Designing an antibody Fv against ribosomal protein uS19

The target, small ribosomal subunit protein uS19 from Xanthobacter autotrophicus: MTRSVWKGPFVDGYLLKKAEAASGSGRRDVIKIWSRRSTILPQFVGLTFGVYNGHKHVPVNVSEEMIGHKFGEFAPTRTYYGHAADKKSKRR

The starting Fv: VH: QITLKESGPTLVKPTQTLTLTCTVSGFSLTDDWINWIRQPPGKALEWLGVILFFDYKKYNAAFMSRLTITKDNSKNQVVLTMNNMDPVDTATYYCARTAVTRSINYIDYWGQGTLVTVSS VL: DIQMTQSPSSLSASVGDRVTITCKASQDIRNYLAWYQQKPGKAPKLLIYDASNRFTGVPDRFSGSGYGTDFTFTISSLQPEDIATYFCQQRARLSRTFGQGTKLEIK

Folding the sequences together gives this model.
């Protein structure tokens, strides 16, 4: 889970394990995760994650343009109407 | 102290291959990304490409047939190779860091740049 | 690719003036926009990220705003040392793109 273990950007260990298992199996199941703070890695491209938003697991199909972003950026916690109401944390 | 420094030839003949090395310090290439960007004299910045963690690469489509970016994390070096140089490729070439570990995801530190002139 | 269009391409202003530069994205980029200052002969420096956040050490006179496609960069009271070219840059895609720049001169 920590950077020292695999020397990369932050990814929760359980998420990494689920992603590795899904890739190895060849299955296309939605990978349920709660880790909104984990960084989207290149090896996740093509996988679909169900990212928890406090209410449900929002399906997020990972594409190349999403690398380096956090999963939570793609599973909003509320309906956005073009205002700072979507308030993605500046600290993240 | 975060630093990036470009090194390589300053004069290249048309059709030759340009090789530039970016040497970095103060951060890890396993974490943050390195971009190559150029600026022709008096003109706008052109993004050439980036090398990410796990050696994932993305190139500007206009240049991808002649670009290669590689890195050596242990040497703190990133290398740009650009084939078939033409006088229109005359520009100042920069390497620059994208600060992914700070969760900013913007280019925050640039090298000083090196002017590469392509002429016969 | 996402095109970034700045206006004006150049401007002259007096010390103490309020200066405004705009940047328009060809697609919705949310707040994934930065502003850079480039002085002659130097590499660019990051001033504003996420459309409105000042980078470390950037004076309060520099600010930014916008969301979606239309963004504004403001210098509230122009200083002599602010002579530079200013660029916007999007990070909505891995393939970063820059605006063409606005050259700012002091009268």
């Amino acid at each position: 889970m920590t950077r020292s273990v695999w020397k990369g950007p932050f990814v929760d260990g359980y998420l990494l394990k689920k992603a590795e298992a899904a890739s190895g199996s060849g299955r296309r199941d939605v990978i349920k995760i709660w880790s909104r703070r984990s960084t989207i890695l290149p090896q996740f491209v093509g996988l679909t994650f169900g990212v928890y938003n406090g209410h449900k697991h929002v399906p997020v199909n990972v594409s190349e343009e999403m690398i380096g972003h956090k999963f939570g950026e793609f599973a909003p916690t509320r309906t956005y109407y073009g205002h700072a109401a979507d308030k993605k944390s500046k600290r993240r | 102290q975060i630093t990036l420094k470009e090194s390589g030839p300053t004069l290249v003949k048309p059709t030759q291959t340009l090789t530039l090395t970016c040497t970095v310090s103060g951060f890890s290439l396993t974490d943050d990304w390195i971009n190559w960007i150029r600026q022709p004299p008096g003109k706008a910045l052109e993004w050439l490409g980036v090398i990410l963690f796990f050696d994932y690469k993305k190139y500007n489509a206009a240049f991808m047939s002649r670009l290669t970016i590689t890195k050596d994390n242990s040497k703190n070096q990133v290398v740009l190779t650009m084939n078939n140089m033409d006088p229109v490729d005359t520009a100042t070439y920069y390497c620059a860091r994208t600060a992914v570990t700070r969760s900013i995801n913007y280019i925050d530190y640039w090298g000083q740049g090196t002017l590469v002139t392509v002429s016969s | 690719d996402i095109q970034m269009t700045q206006s004006p391409s150049s401007l002259s202003a007096s010390v103490g003036d309020r200066v405004t530069i705009t940047c328009k994205a060809s697609q919705d980029i949310r707040n994934y926009l930065a502003w850079y200052q480039q002085k002659p002969g130097k590499a660019p420096k990051l001033l504003i990220y996420d459309a409105s956040n000042r980078f470390t050490g950037v004076p309060d006179r520099f600010s930014g705003s916008g969301y979606g496609t239309d963004f504004t960069f403001t210098i509230s009271s122009l200083q002599p040392e602010d002579i530079a070219t200013y660029f916007c840059q999007q990070r909505a895609r891995l393939s970063r793109t820059f605006g063409q720049g606005t050259k700012l001169e002091i009268k």

Binder residues are marked HC (heavy chain) or LC (light chain), and unmarked residues are the target's. Numbering is sequential along each chain. All structures and binding outcomes here are computed, not measured.

The site combines a loop from W6 to P9, nonpolar L41, P42 and I67, and acidic E64 and E65. At the start, HC W33, HC L52, HC F53, HC F54 and HC Y56 cover the nonpolar surface. HC K58 and LC L94 meet E64, and LC R91 hydrogen bonds to H69.

Where does HC W33->Y/HC S103->Q stand against the starting design? Far behind in predicted binding. The tryptophan rests on I67, while the serine has no stable contact. The variant cannot be placed reliably. A smaller ring may cover I67 less well, but either mutation could be responsible.

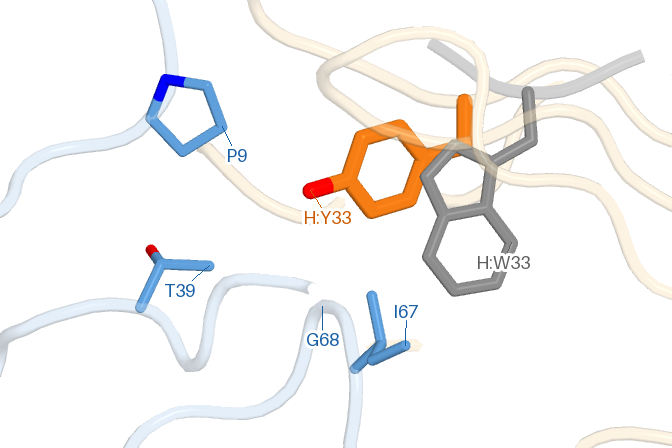
HC W33->Y near P9, T39, I67 and G68, with the old side chain gray, the new one orange and target residues blue. Each close-up shows one of several predicted models, with close polar atoms joined by dashes; the description keeps to bonds found in a majority of the models.

What is the expected effect of HC D31->R/LC R93->S? Binding is expected to stay about the same, and neither mutation is kept. HC R31 loses the aspartate's faint touch on K7 and G8, while LC S93 grazes E64 and E65, where arginine had no lasting contact. The binder shifts, gaining a hydrogen bond to E73 and losing one to H69, so the changes may cancel.

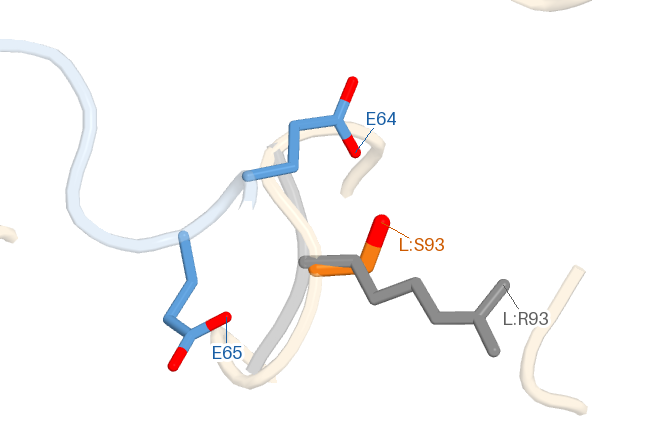
LC R93->S beside E64 and E65, with the old binder overlaid on the new pose.

Does binding survive HC Y56->K intact? No, it is predicted to weaken. The tyrosine lies against P42, and the variant's pose is uncertain. Aromatic rings pair well with proline, and a flexible, charged lysine probably replaces that flat face poorly.

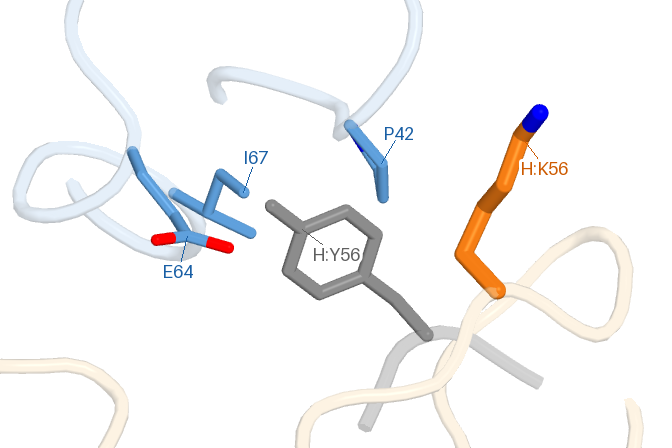
HC Y56->K near P42, E64 and I67.

What is the net effect of LC A92->P/LC L94->I? A loss in predicted binding. The alanine brushes E65 and the leucine leans on E64, but their replacements have no dependable placement. Proline restricts the backbone and isoleucine branches close to it, so either could distort this loop.

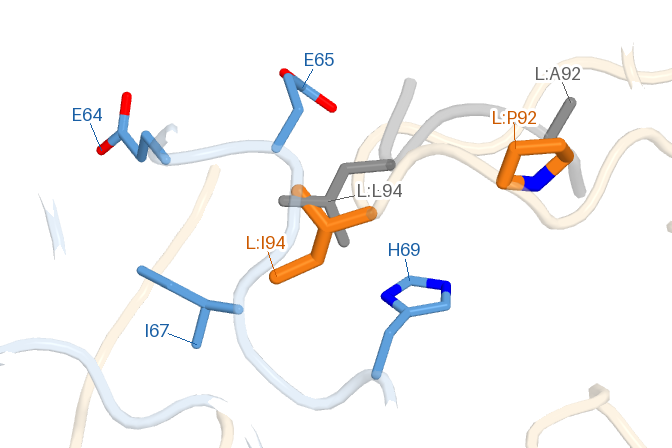
LC A92->P/LC L94->I near E64, E65, I67 and H69.

How does HC L52->Y compare with the best design so far? It falls behind in modelled binding. The leucine sits against I67, a natural hydrophobic pairing. Tyrosine may be too bulky here, though no clear pose emerges to show it.

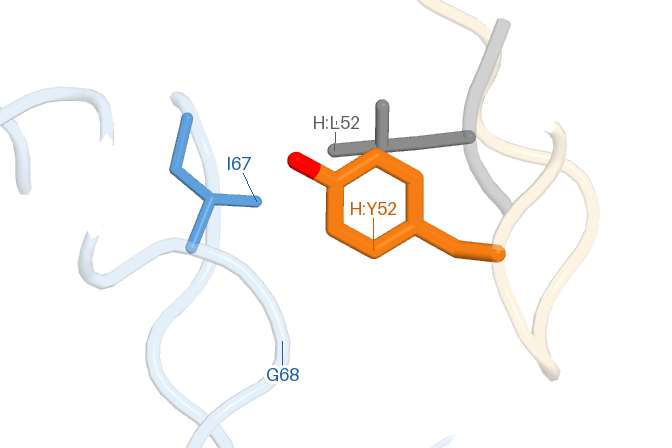
HC L52->Y near I67 and G68.

What should HC F54->L/HC T101->N do to binding? Little change is expected, and the starting design stays. HC L54 keeps the phenylalanine's contact with L41 but gives up W6, while HC 101 stays disengaged either way. Hydrophobic cover of L41 may be enough to hold level.

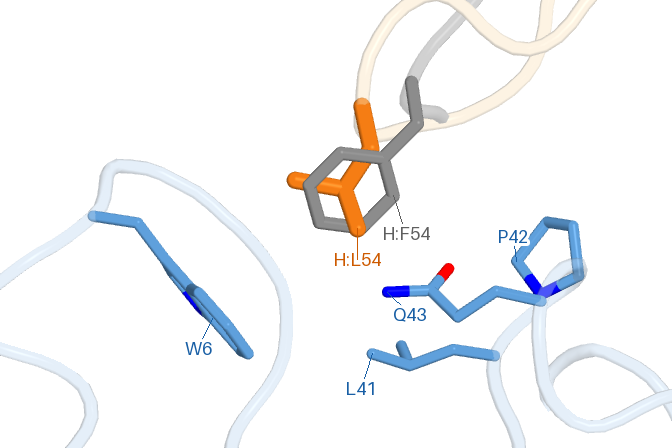
HC F54->L near W6, L41, P42 and Q43.

Does binding hold up under LC R93->Q? Yes, and it is predicted to improve, so the mutation is carried forward. The arginine has no settled partner, whereas glutamine rests against E65. HC K58 gains a salt bridge to E65, and the backbones of LC L94 and LC A92 bond to E65 and H69 respectively, although LC R91 loses its H69 bond. Glutamine, neutral but longer than the serine tried earlier, may help seat this loop.

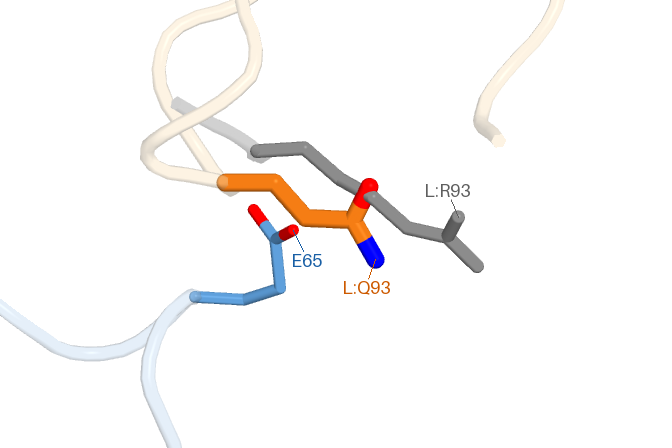
LC R93->Q beside E65.

What is the net result of LC L94->Y? A large loss in predicted binding. The leucine now touches E65 and I67 while its backbone hydrogen bonds to E65. The variant's placement is unresolved, but a large ring could crowd this close approach.

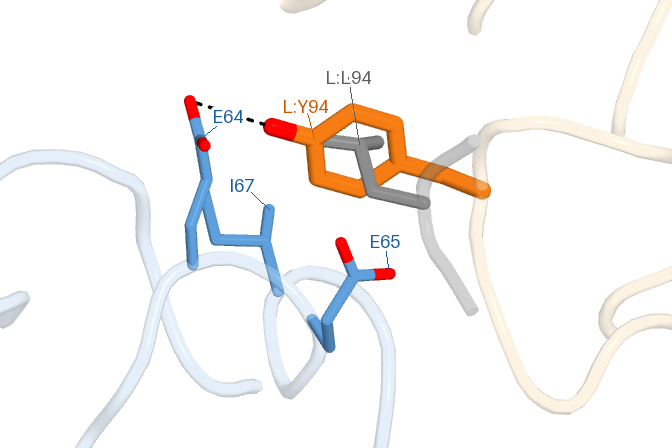
LC L94->Y near E64, E65 and I67.

Where does HC Y56->V stand against the best design so far? Far behind in computed binding. The tyrosine now contacts P42, E64 and I67 and hydrogen bonds to E64. No trustworthy pose is found for valine, which probably lacks the reach and has no hydroxyl to offer.

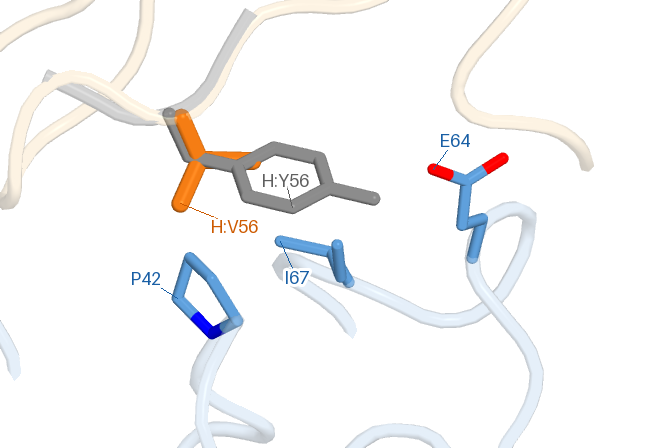
HC Y56->V near P42, E64 and I67, with the variant overlaid on the earlier design's pose.

What effect is expected from HC Y56->N? Binding is expected to diminish greatly. The same tyrosine contacts are at stake, and the new ones are again uncertain. Asparagine can hydrogen bond, so together with lysine and valine it suggests that the ring's size and shape matter.

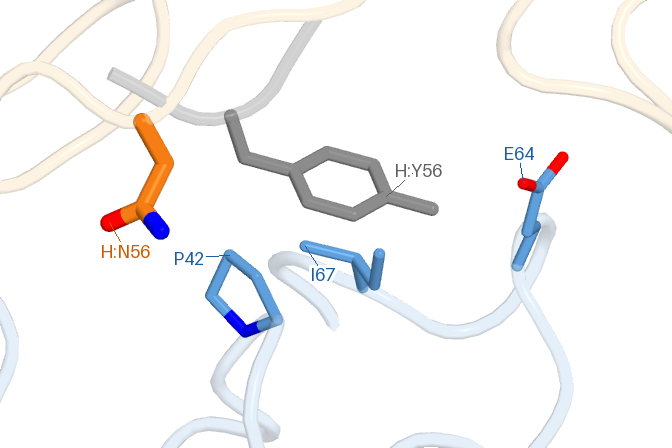
HC Y56->N near P42, E64 and I67.

Does binding come through HC D32->A intact? No, it weakens in the prediction. Neither residue holds the target, yet the binder moves, and LC L94 loses its backbone pairing with E65 and its contact with I67. Direct contacts do not explain this, though the aspartate may support its own loop's shape.

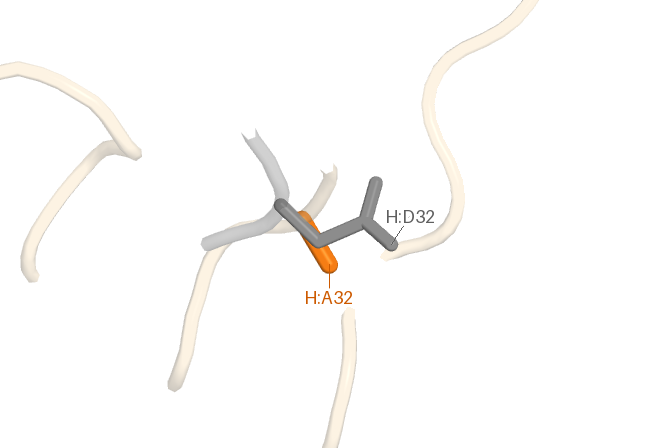
HC D32->A, with the old binder overlaid on the new pose.

On balance, what does HC T30->Y bring? A gain in predicted binding, and it is kept. Tyrosine reaches K7, which threonine does not engage, and a ring plausibly suits the lysine's long carbon chain. HC F53 picks up T39 and I67, and HC V100 meets G68. These gains apparently outweigh losing the HC K58 salt bridge to E65 and LC contacts with H69 and E73.

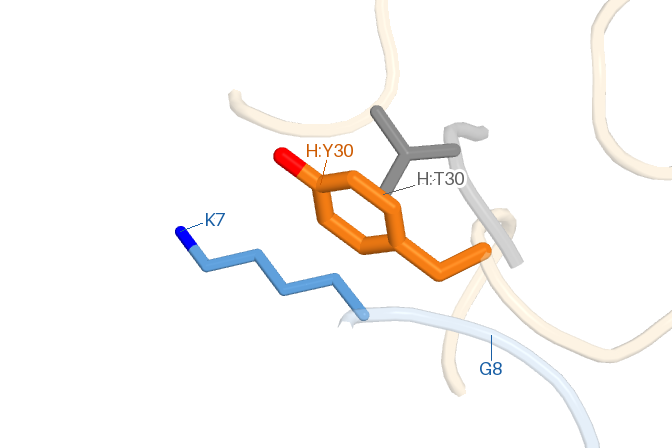
HC T30->Y near K7 and G8.

Where does HC F54->Y/LC A92->L place against the best design so far? Ahead in predicted binding, and both mutations are carried forward. HC Y54 retains the phenylalanine's contacts with W6 and L41, adds K7, G8 and P9, and hydrogen bonds to the P9 backbone. Where alanine only skims E65, LC L92 presses against it and bonds backbone to backbone. The pose shifts, adding a salt bridge from LC R30 to E65 but parting HC L52 from I67. Both the new hydroxyl and the larger leucine could contribute, and their shares cannot be separated.

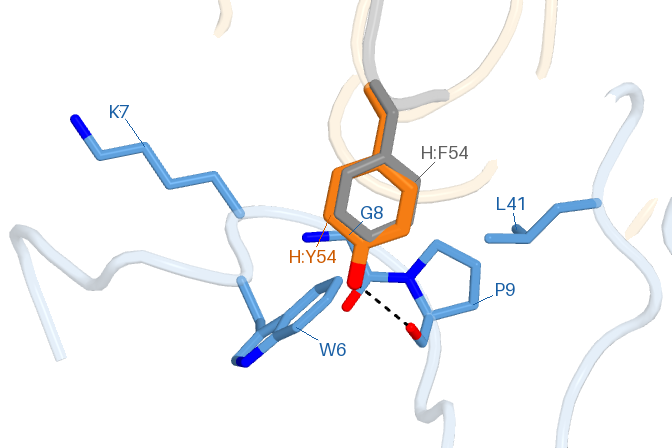
HC F54->Y near W6, K7, G8, P9 and L41, with the old binder overlaid on the new pose.

How is HC F53->K/LC N53->A expected to affect binding? A large drop is predicted. The phenylalanine nestles among P9, T39, L41 and G68, whereas lysine only grazes G68. The binder shifts, and HC Y54 loses W6 and K7. LC 53 has no stable contact in either form, so trading the ring for a charge is the likelier cause, though it is not tested alone.

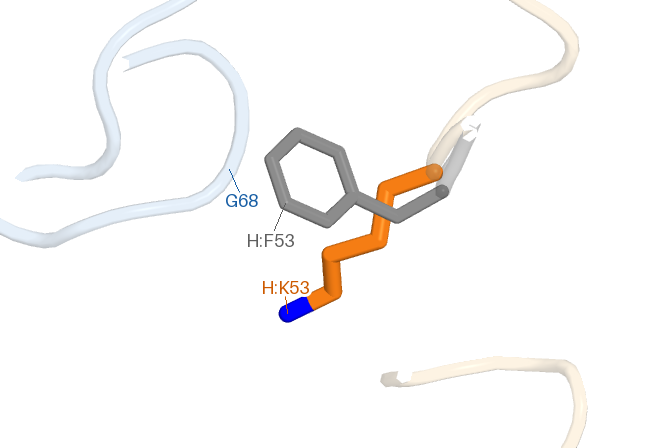
HC F53->K near G68, with the old binder overlaid on the new pose.

Does binding survive HC D31->Y/LC Y32->W intact? No, it is predicted to weaken sharply. HC Y31 covers K7, G8 and P9, a stretch the aspartate hardly reaches, and LC W32 meets H69 where tyrosine met E65. As the pose shifts, HC Y54 loses K7, G8 and its bond to P9. HC Y31 and HC Y54 may compete for one surface, though the tryptophan could also be responsible.

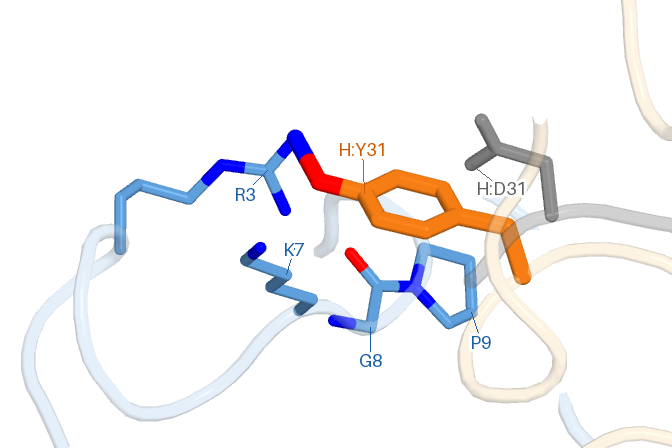
HC D31->Y near R3, K7, G8 and P9.

What is the net effect of HC Y54->Q/LC L94->K? A large loss in modelled binding. Glutamine gives up the tyrosine's hold on W6 through P9 and only brushes L41, P42 and Q43. In the shifted pose, lysine trades the leucine's packing against E64 and I67 for hydrogen bonds to E65 and I67. Lost nonpolar contact at either position could explain the result.

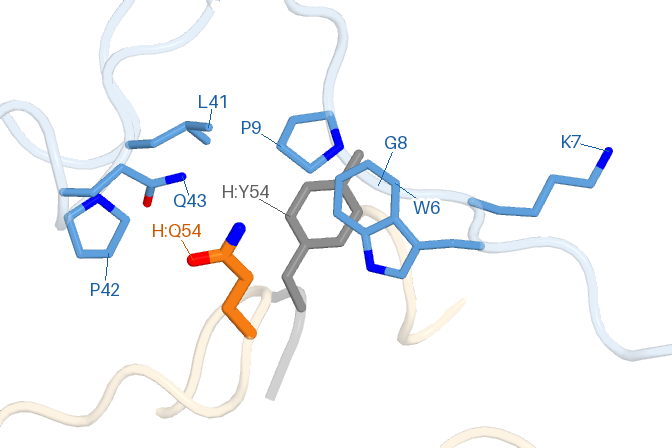
HC Y54->Q near W6 through P9 and L41 through Q43.

The best design overall carries HC T30->Y/HC F54->Y/LC A92->L/LC R93->Q. Its interface is confidently modelled, and it is predicted to bind far better than the start.

Its sequence: VH: QITLKESGPTLVKPTQTLTLTCTVSGFSLYDDWINWIRQPPGKALEWLGVILFYDYKKYNAAFMSRLTITKDNSKNQVVLTMNNMDPVDTATYYCARTAVTRSINYIDYWGQGTLVTVSS VL: DIQMTQSPSSLSASVGDRVTITCKASQDIRNYLAWYQQKPGKAPKLLIYDASNRFTGVPDRFSGSGYGTDFTFTISSLQPEDIATYFCQQRLQLSRTFGQGTKLEIK

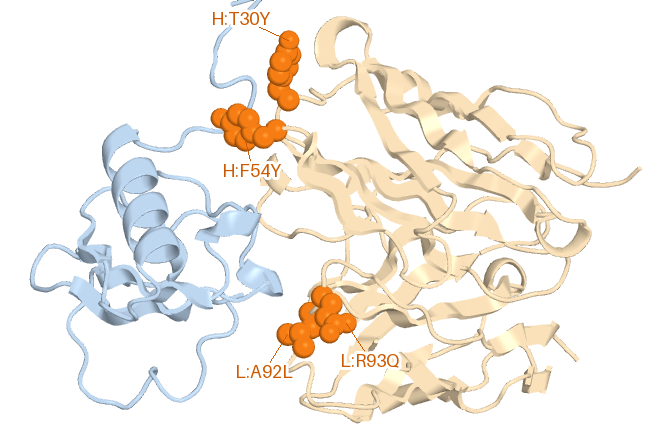
The whole final complex, with the target pale blue, the binder pale orange and side chains that differ from the start as orange spheres.

What does this target want from a binder? The predictions favor aromatic side chains over its nonpolar surface: HC W33 on I67, HC F53 among P9, T39 and L41, HC Y56 on P42, and HC Y30 against K7. At HC 54 they favor a hydrophobic residue covering L41, with tyrosine also bonding to the P9 backbone. Around E64 and E65, they favor a close-fitting loop of neutral residues, LC L92, LC Q93 and LC L94, whose leucines supply packing and backbone hydrogen bonds, with LC R30 providing a salt bridge nearby.

The predictions disfavor replacing the HC Y56 ring with a small or charged side chain, putting tyrosine at HC 52 or LC 94, and trimming HC D32 to alanine even though it has no stable target contact. Less certainly, since the mutations come in pairs, they also argue against lysine at HC 53, glutamine at HC 54, proline at LC 92, and adding a ring at HC 31 on surface that HC Y54 already covers.